The target was Rpp29, a protein subunit of ribonuclease P, from Vulcanisaeta: MSKPLLFKFIETVNCRNKSLNGVSGIVIDETAKTVKVLTLTGSIKVIIKEDCWFYVNINNCTYLVNGRKLILKGGKGKFLNS

The starting binder was an antibody Fv: VH: QVQLQESGPGLVKPSETLSLTCTVSGFLLGYDVYHWVRQAPGKGLEWLGVINLNDITFYNTPFTSRLTISVDTSKNQFSLKLSSVTAADTAVYYCARFQNDDRQHWGQGTLVTVSS VL: EIVLTQSPDFQSVTPKEKVTITCRASQSVLTNLHWYQQKPDQSPKLLIKHASTLQSGIPSRFSGSGSGTDFTLTINSLEAEDAATYYCQQVRGNPWTFGQGTKLEIK

Predicted starting complex, target first:
């Protein structure tokens, strides 16, 4: 199973649950439908991919990705740049 | 109580590598995030980077080419190496343990001077 | 780089008075902003996390507010032990940055 967000720095935006907006940190675990994010202050947050958009940092570039397009396998995931 | 102590050389020559170790009393815990932060004399705070016990690191962008943070769980230590230093790297260096969004434990800080 | 600009740089304040410190970000950090207190010759201490959440063990006279680009730390009735330098920190964008600091002194 591909884990496109694993060990990437991410930030949540435009989440269905607004209390989950602005969750930023490093993805330390990823399933088909979820990510587990370790924040700067040691908090661990579990985010359902389809509920949020994500800023994803890869090689000093930031990408905006719809979390619904990160649900794998059987679909085609694609990062969107702005 | 949890105590952190920075150690290492107080004087480093330009172009060399600054190397510091933080010793943590007690065991390193898996939920903790271990930080390095510095403060130039008379200036504000500057975050350098973090590490966890799974060796996952995240470095402040200006430092990604020069900074290495590592952890040694057998010694209850985490370490900082900053290569190619200049006078701009003169600062008090703090280590910190951030625990489960509730507690922060900071070392007392150690001054490192970069001078020829 | 997201620049945080604090205001004022320095303030001399009478005990029991209300103190307001502001932090403005050069671009939105949502609520990814923290406030720290640092007393002379001491390490920093977290006061407020995520713009408005009071850290455990911090007196209730401290509060934080704001989102996006404009944030405020308030001390509702200043105590003598509150003389310190205060920093905001954003953790939205890499590099994670601090404001330049606001020094509070007691009159």
């Amino acid at each position: 199973m591909s884990k496109p967000l694993l060990f990437k720095f991410i930030e949540t935006v435009n989440c269905r649950n607004k209390s989950l907006n602005g969750v930023s940190g490093i993805v330390i675990d990823e399933t088909a439908k979820t990510v587990k994010v370790l924040t700067l202050t040691g908090s661990i947050k579990v985010i359902i991919k389809e509920d949020c958009w994500f800023y994803v940092n890869i090689n000093n570039c930031t990408y905006l990705v719809n979390g619904r397009k990160l649900i794998l396998k059987g679909g085609k995931g694609k990062f969107l740049n702005s | 109580q949890v105590q952190l102590q920075e150690s290492g050389p107080g004087l480093v020559k330009p172009s060399e590598t600054l190397s510091l170790t933080c010793t943590v009393s007690g065991f390193l815990l898996g939920y903790d995030v271990y930080h390095w932060v510095r403060q130039a004399p008379g200036k504000g705070l500057e975050w350098l980077g973090v590490i966890n016990l799974n060796d996952i690191t995240f470095y402040n962008t200006p430092f990604t080419s020069r900074l290495t943070i590592s952890v040694d769980t057998s010694k209850n230590q985490f370490s900082l190496k900053l290569s190619s230093v200049t006078a701009a790297d003169t600062a008090v260096y703090y280590c910190a343990r951030f625990q489960n969004d509730d507690r922060q434990h900071w070392g007392q800080g150690t001054l490192v001077t970069v001078s020829s | 780089e997201i620049v945080l600009t604090q205001s004022p740089d320095f303030q001399s304040v009478t005990p029991k008075e209300k103190v307001t410190i502001t932090c403005r970000a050069s671009q939105s950090v949502l609520t990814n902003l923290h406030w720290y207190q640092q007393k002379p010759d001491q390490s920093p201490k977290l006061l407020i996390k995520h713009a408005s959440t009071l850290q455990s063990g911090i007196p209730s006279r401290f509060s934080g507010s704001g989102s996006g680009t404009d944030f405020t730390l308030t001390i509702n009735s200043l105590e003598a032990e509150d003389a310190a330098t205060y920093y905001c920190q954003q953790v939205r964008g890499n590099p994670w940055t601090f404001g330049q600091g606001t020094k509070l002194e007691i009159k």

The site lay mostly on strands, which offered the hydrophobic target residues F7, F9, I26, I28, L38 and I44, with L40 and T41 in an adjoining loop. Its polar residues included E11, N21, S24, S43 and N57. At the start, the heavy chain met much of the hydrophobic surface through CDR-H1 and CDR-H2 and reached target T41 through CDR-H3, while CDR-L3 of the light chain touched target E11 and L40.

Numbering runs sequentially along each chain, without an antibody scheme, and "the parent" means the best design at the time. All structures and outcomes here were predicted by a model, and none was tested experimentally.

Heavy F98T, in CDR-H3, was predicted to diminish binding greatly. The phenylalanine ring had rested against target T41, and with threonine the model found no reliable placement for the antibody. A short, polar side chain probably could not fill the same space.

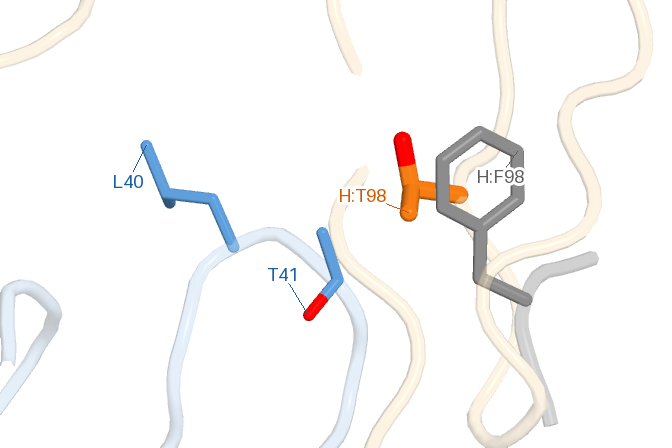
Heavy F98T near target L40 and T41, with the old side chain gray, the new one orange and target residues blue. Only one of the repeated predictions is pictured each time, with dashes for its possible hydrogen bonds; a bond that most other predictions lack is treated as absent in the text.

Heavy N52L, in CDR-H2, was superior by the score and became the parent. Asparagine had touched only target L38, whereas leucine reached I26, L38 and L40, a hydrophobic patch that plausibly suited it better than an amide. Nearby, heavy Y31 gained contact with target L38 and heavy V50 with L40, while light L30 reached target N21. Heavy I56 lost target F7, and heavy D101 lost its backbone hydrogen bond to target T41.

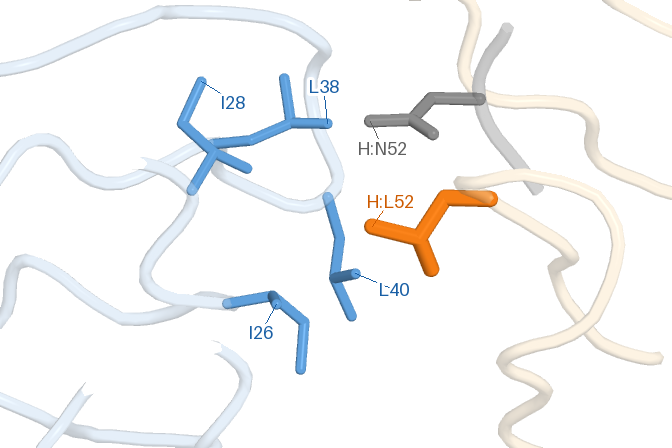
Heavy N52L among target I26, I28, L38 and L40.

The heavy Y31V/L52V/F98L/D102N variant was much less likely to bind, by the model, which could not position it with confidence. Three contacting side chains shrank at once: heavy Y31 had covered target I28, L38 and I44, heavy L52 its hydrophobic patch, and heavy F98 target T41. Heavy D102 had made no consistent contact. Lost nonpolar bulk was a likely cause, though no single substitution could be blamed.

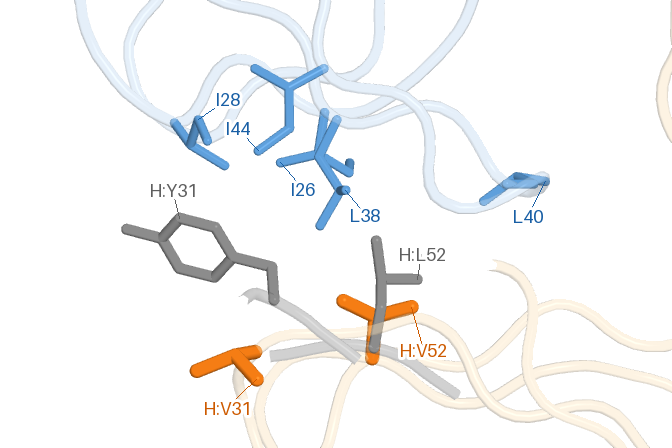
Heavy L52V and Y31V, overlaid on the parent's pose, with target I26, I28, L38, L40 and I44.

Heavy N100S/D101E with light N94E/W96Y was predicted to bind more tightly, and all four substitutions were carried forward. In CDR-H3, D101 had only grazed target G42 and S43, but the longer glutamate formed hydrogen bonds with T41 and S43. Heavy S100 brushed the same stretch, without the backbone hydrogen bond that N100 had made to target G42.

In CDR-L3, E94 leaned on target L40, where asparagine had made no lasting contact, and Y96 kept the tryptophan's contacts with target L40 and T41. Heavy L53 also reached target F7. The new hydrogen bonds offered a plausible explanation, but this variant alone could not apportion the gain.

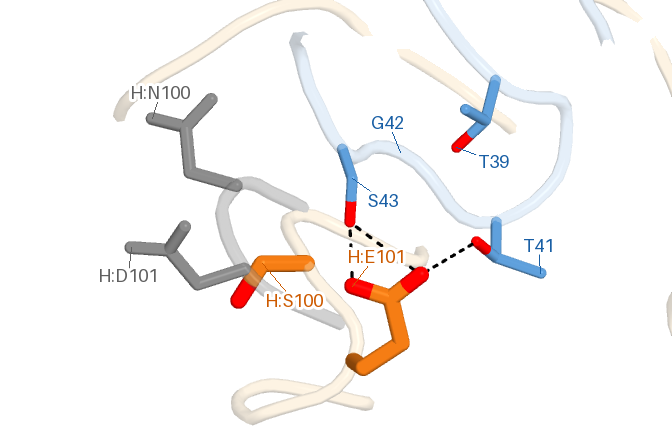
Heavy D101E and N100S beside target T39, T41, G42 and S43, with the old binder overlaid on the new pose.

The reversion heavy E101D was far inferior by the score. Aspartate only skimmed target G42, and the hydrogen bonds to T41 and S43 disappeared, as did one from light N32 to the backbone of target G22. The two acids share a charge and differ by one methylene, so reach seemed to be what mattered here.

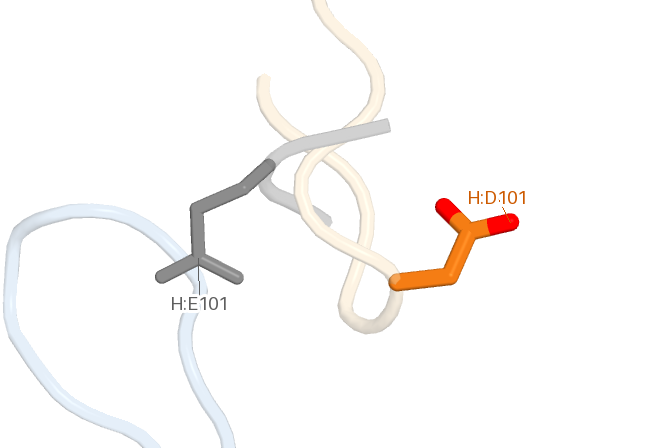
Heavy E101D, with the old binder overlaid on the new pose and no target residue near enough to draw.

With heavy V33N, in CDR-H1, predicted binding fell sharply. Valine had nestled against target L38, L40 and G42, and the variant yielded no dependable complex. An amide among those leucines would probably shed water without finding enough hydrogen bond partners in return.

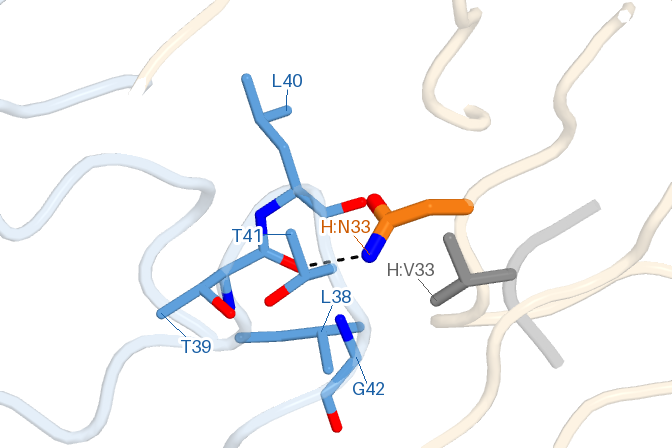
Heavy V33N beside target L38, T39, L40, T41 and G42.

Heavy L52N/S100D with light N32Y/Y96W was predicted to bind far more weakly, and its placement was uncertain. It removed the leucine lying on target I26, L38 and L40 and replaced the CDR-L1 asparagine bonded to target G22. It also put a charge near target G42 and restored the larger ring beside target L40 and T41. The reversal at heavy 52 was a natural suspect, but any of the four could have contributed.

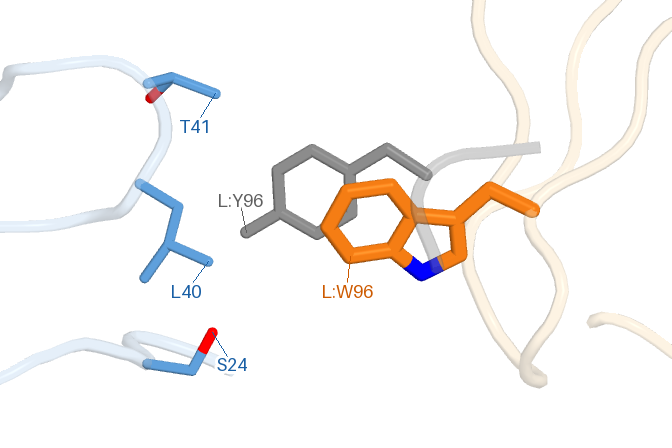
Light Y96W, overlaid on the parent's pose, with target S24, L40 and T41.

Heavy H35F made binding much less likely, by the model, and left no trustworthy pose. This CDR-H1 histidine had formed a hydrogen bond with the backbone of target L40. Phenylalanine is also aromatic but lacks the ring nitrogens, which suggested that the polar interaction was important.

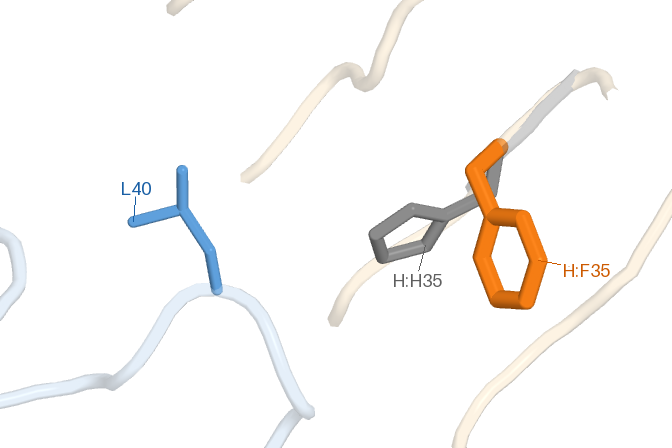
Heavy H35F, overlaid on the parent's pose, with target L40.

Heavy F98I scored far below the parent, with no convincing fit to the target. Unlike the earlier threonine, isoleucine is fully nonpolar, so hydrophobicity alone appeared insufficient beside target T41. The size or flatness of the ring was the likelier requirement.

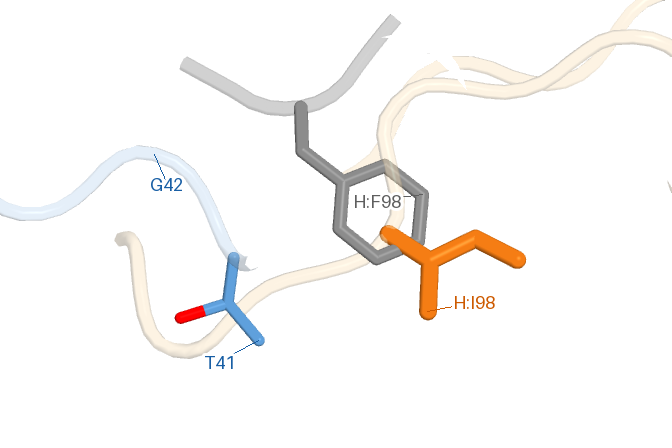
Heavy F98I, overlaid on the parent's pose, with target T41 and G42.

The light N32T/V91S/R92N/Y96I variant was inferior by the score. Light T32 lacked the hydrogen bond to target G22, and light S91 only brushed target S24 and T41, where valine had sat against T41. Light N92 kept a backbone hydrogen bond to target S24 but, being neutral, lost the salt bridge with E11. Light I96 held target L40 without T41, and heavy L52 lost target I26. The cost may have been spread across these losses.

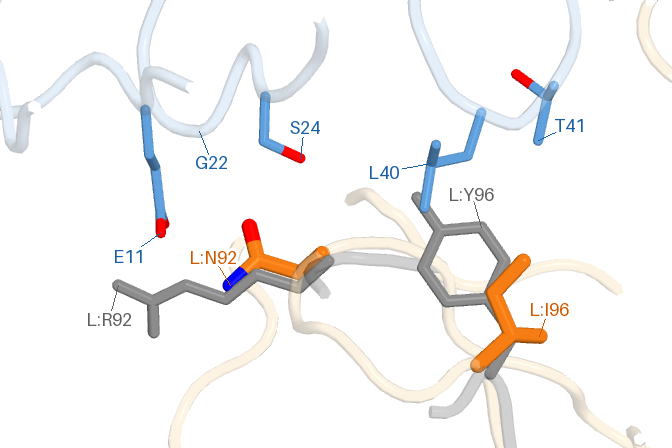
Light R92N and Y96I with target E11, G22, S24, L40 and T41.

Heavy Q99T was predicted to weaken binding severely, and the model could not settle on a complex. Glutamine had made only glancing contact with target T41, G42 and S43, so the contacts did not explain an effect this large. The residue may have helped to shape CDR-H3.

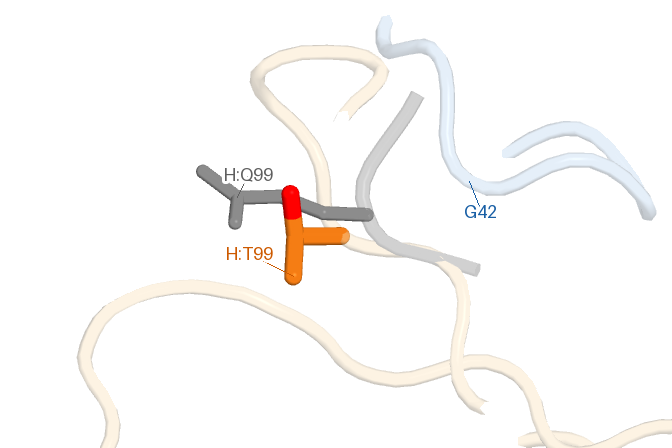
Heavy Q99T near target G42.

Heavy H35M was far inferior by the score and could not be placed reliably. Methionine is flexible, but it is a poor replacement for histidine as a hydrogen bond partner for the target L40 backbone. Together with the phenylalanine result, this pointed to a need for polar chemistry at heavy 35.

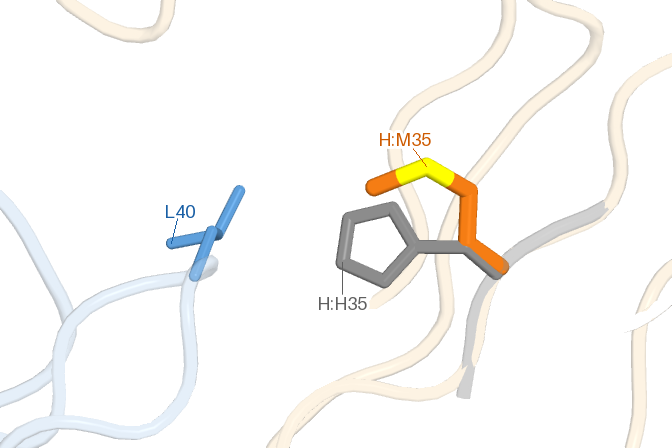
Heavy H35M, overlaid on the parent's pose, with target L40.

Combining heavy V33I/L52N/L53K with light R92L gave a variant much less likely to bind, by the model, and no credible pose. Heavy L52 and L53 had together covered target F7, I26, I28, L38 and L40, a surface ill suited to an amide and a charged lysine. Isoleucine added bulk at heavy 33, beside target G42, and leucine at light 92 could not form the salt bridge with target E11. These effects could not be separated.

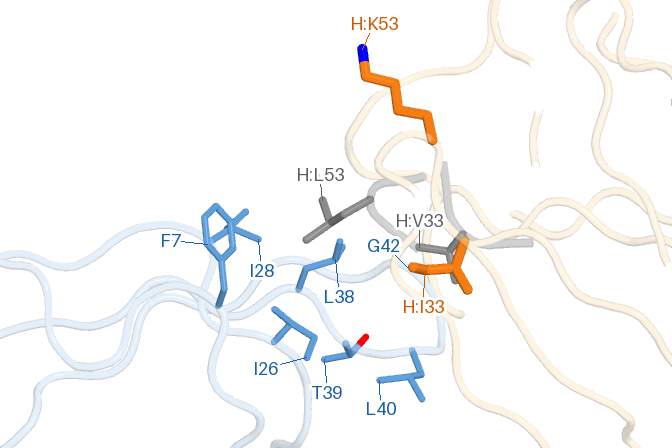
Heavy V33I and L53K, overlaid on the parent's pose, with target F7, I26, I28, L38, T39, L40 and G42.

Light Y96F was predicted to diminish binding greatly, although it removed only a hydroxyl. The ring still lay against target L40 and T41. The losses appeared on the other chain, where heavy V33 parted from target G42, heavy L52 from L38 and heavy L53 from F7. The hydroxyl may have helped to align the two chains on the target, but the ring's own contacts offered no explanation.

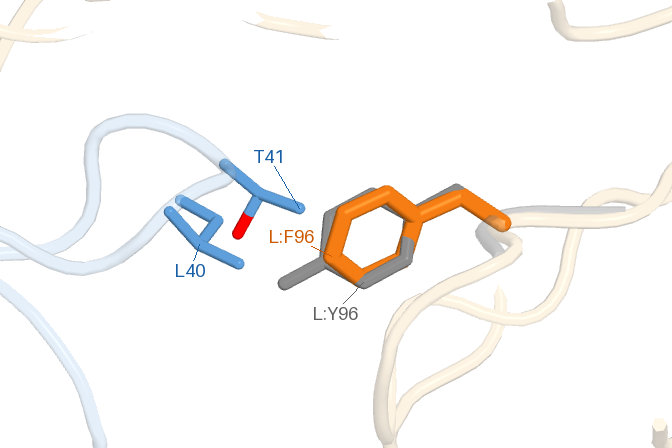
Light Y96F beside target L40 and T41, with the old binder overlaid on the new pose.

The heavy Q99M variant was predicted to bind more weakly. Its faint contact narrowed to target G42, and light E94 came away from target L40. The penalty was smaller than with threonine, perhaps because methionine resembles glutamine in length and is unbranched near the backbone.

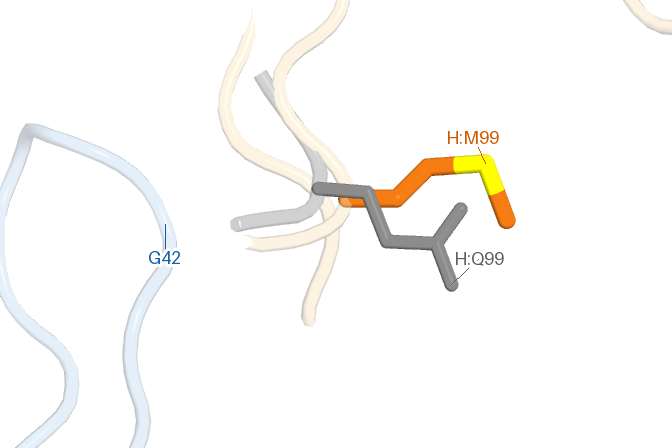
Heavy Q99M near target G42.

Heavy Q99G was far inferior by the score, with no well-defined pose. Glycine removes the side chain and loosens the backbone. Since glutamine had scarcely met the target, the threonine, methionine and glycine results together suggested that a long side chain here supported the loop carrying heavy F98 and E101.

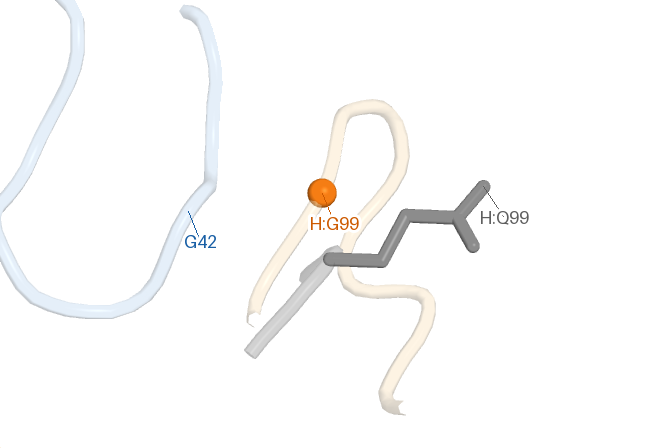
Heavy Q99G near target G42.

Light P95V, in CDR-L3, was predicted to boost binding greatly, and this variant became the parent. Neither proline nor valine touched the target consistently, but the neighbors changed their contacts. Light E94 left target L40 to lie against F9 and form a hydrogen bond with N57, light R92 added close packing to its salt bridge with target E11, and light V91 lost target T41. Proline restricts the backbone, so replacing it probably let the loop settle into a better fit.

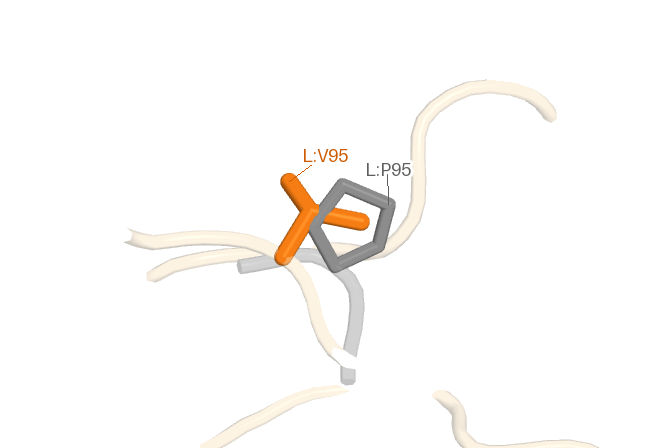
Light P95V, with no target residue near enough to draw.

Heavy Y31F/L52G/F58I with light Y96W was predicted to bind much more weakly. Heavy F31 and light W96 kept the contacts of the tyrosines they replaced. Glycine at heavy 52, however, gave up target I26, L38 and L40, and heavy I58 retained target F9 and L40 but lost I26. Heavy V33 also lost target G42, and heavy L53 lost L38. New contacts from heavy H35 to target L40, and from heavy N54 and I56 to target F7, did not compensate. Thinner coverage of the hydrophobic patch was a likely cause, though no substitution was isolated.

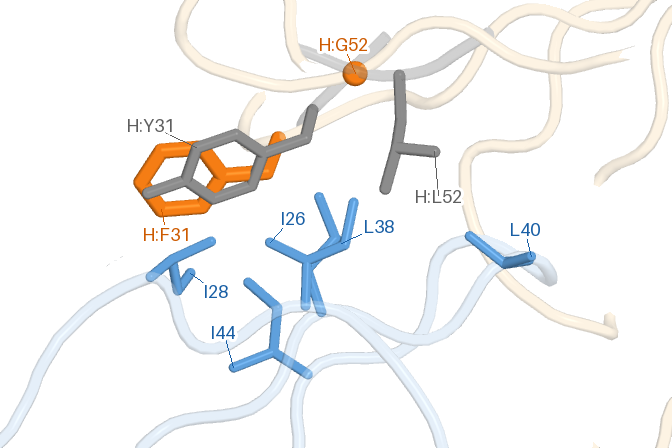
Heavy Y31F and L52G with target I26, I28, L38, L40 and I44.

The best design overall carried heavy N52L/N100S/D101E and light N94E/P95V/W96Y. It was far superior to the start by the score, and its interface was predicted with confidence.

Its sequence was: VH: QVQLQESGPGLVKPSETLSLTCTVSGFLLGYDVYHWVRQAPGKGLEWLGVILLNDITFYNTPFTSRLTISVDTSKNQFSLKLSSVTAADTAVYYCARFQSEDRQHWGQGTLVTVSS VL: EIVLTQSPDFQSVTPKEKVTITCRASQSVLTNLHWYQQKPDQSPKLLIKHASTLQSGIPSRFSGSGSGTDFTLTINSLEAEDAATYYCQQVRGEVYTFGQGTKLEIK

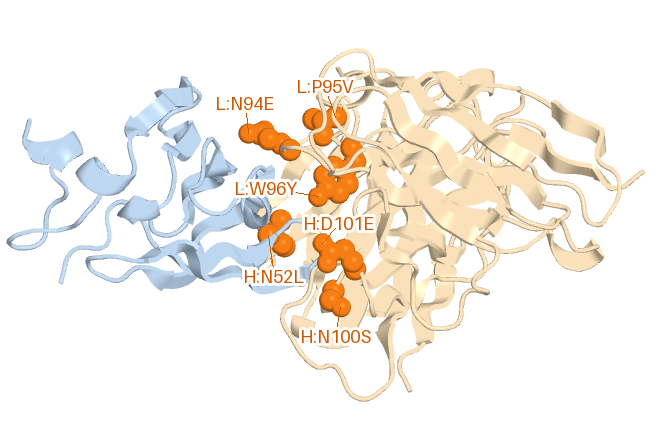
The whole final complex, with the target pale blue, the binder pale orange and side chains that differ from the start as orange spheres.

The predictions favored a binder that covered the target's hydrophobic strands and surrounded its L40–T41 loop. Leucine at heavy 52 and valine at heavy 33 suited the patch around target L38 and L40, and heavy Y31, L53 and F58 extended that nonpolar cover. Beside target T41, the preferred rings were phenylalanine at heavy 98 and tyrosine, with its hydroxyl, at light 96.

The favored polar residues were histidine at heavy 35, for the target L40 backbone, and glutamate at heavy 101, long enough to reach target T41 and S43. Light N32, R92 and E94 engaged target G22, E11 and N57 respectively, although none was tested alone. Residues with little direct contact also counted, with glutamine preferred at heavy 99 and valine over proline at light 95.

By the model, the changes to avoid were polar or very small side chains over the hydrophobic patch, loss of the ring at heavy 98, nonpolar replacements at heavy 35 and a shorter acid at heavy 101. Even a single missing methylene or hydroxyl could carry a large predicted cost.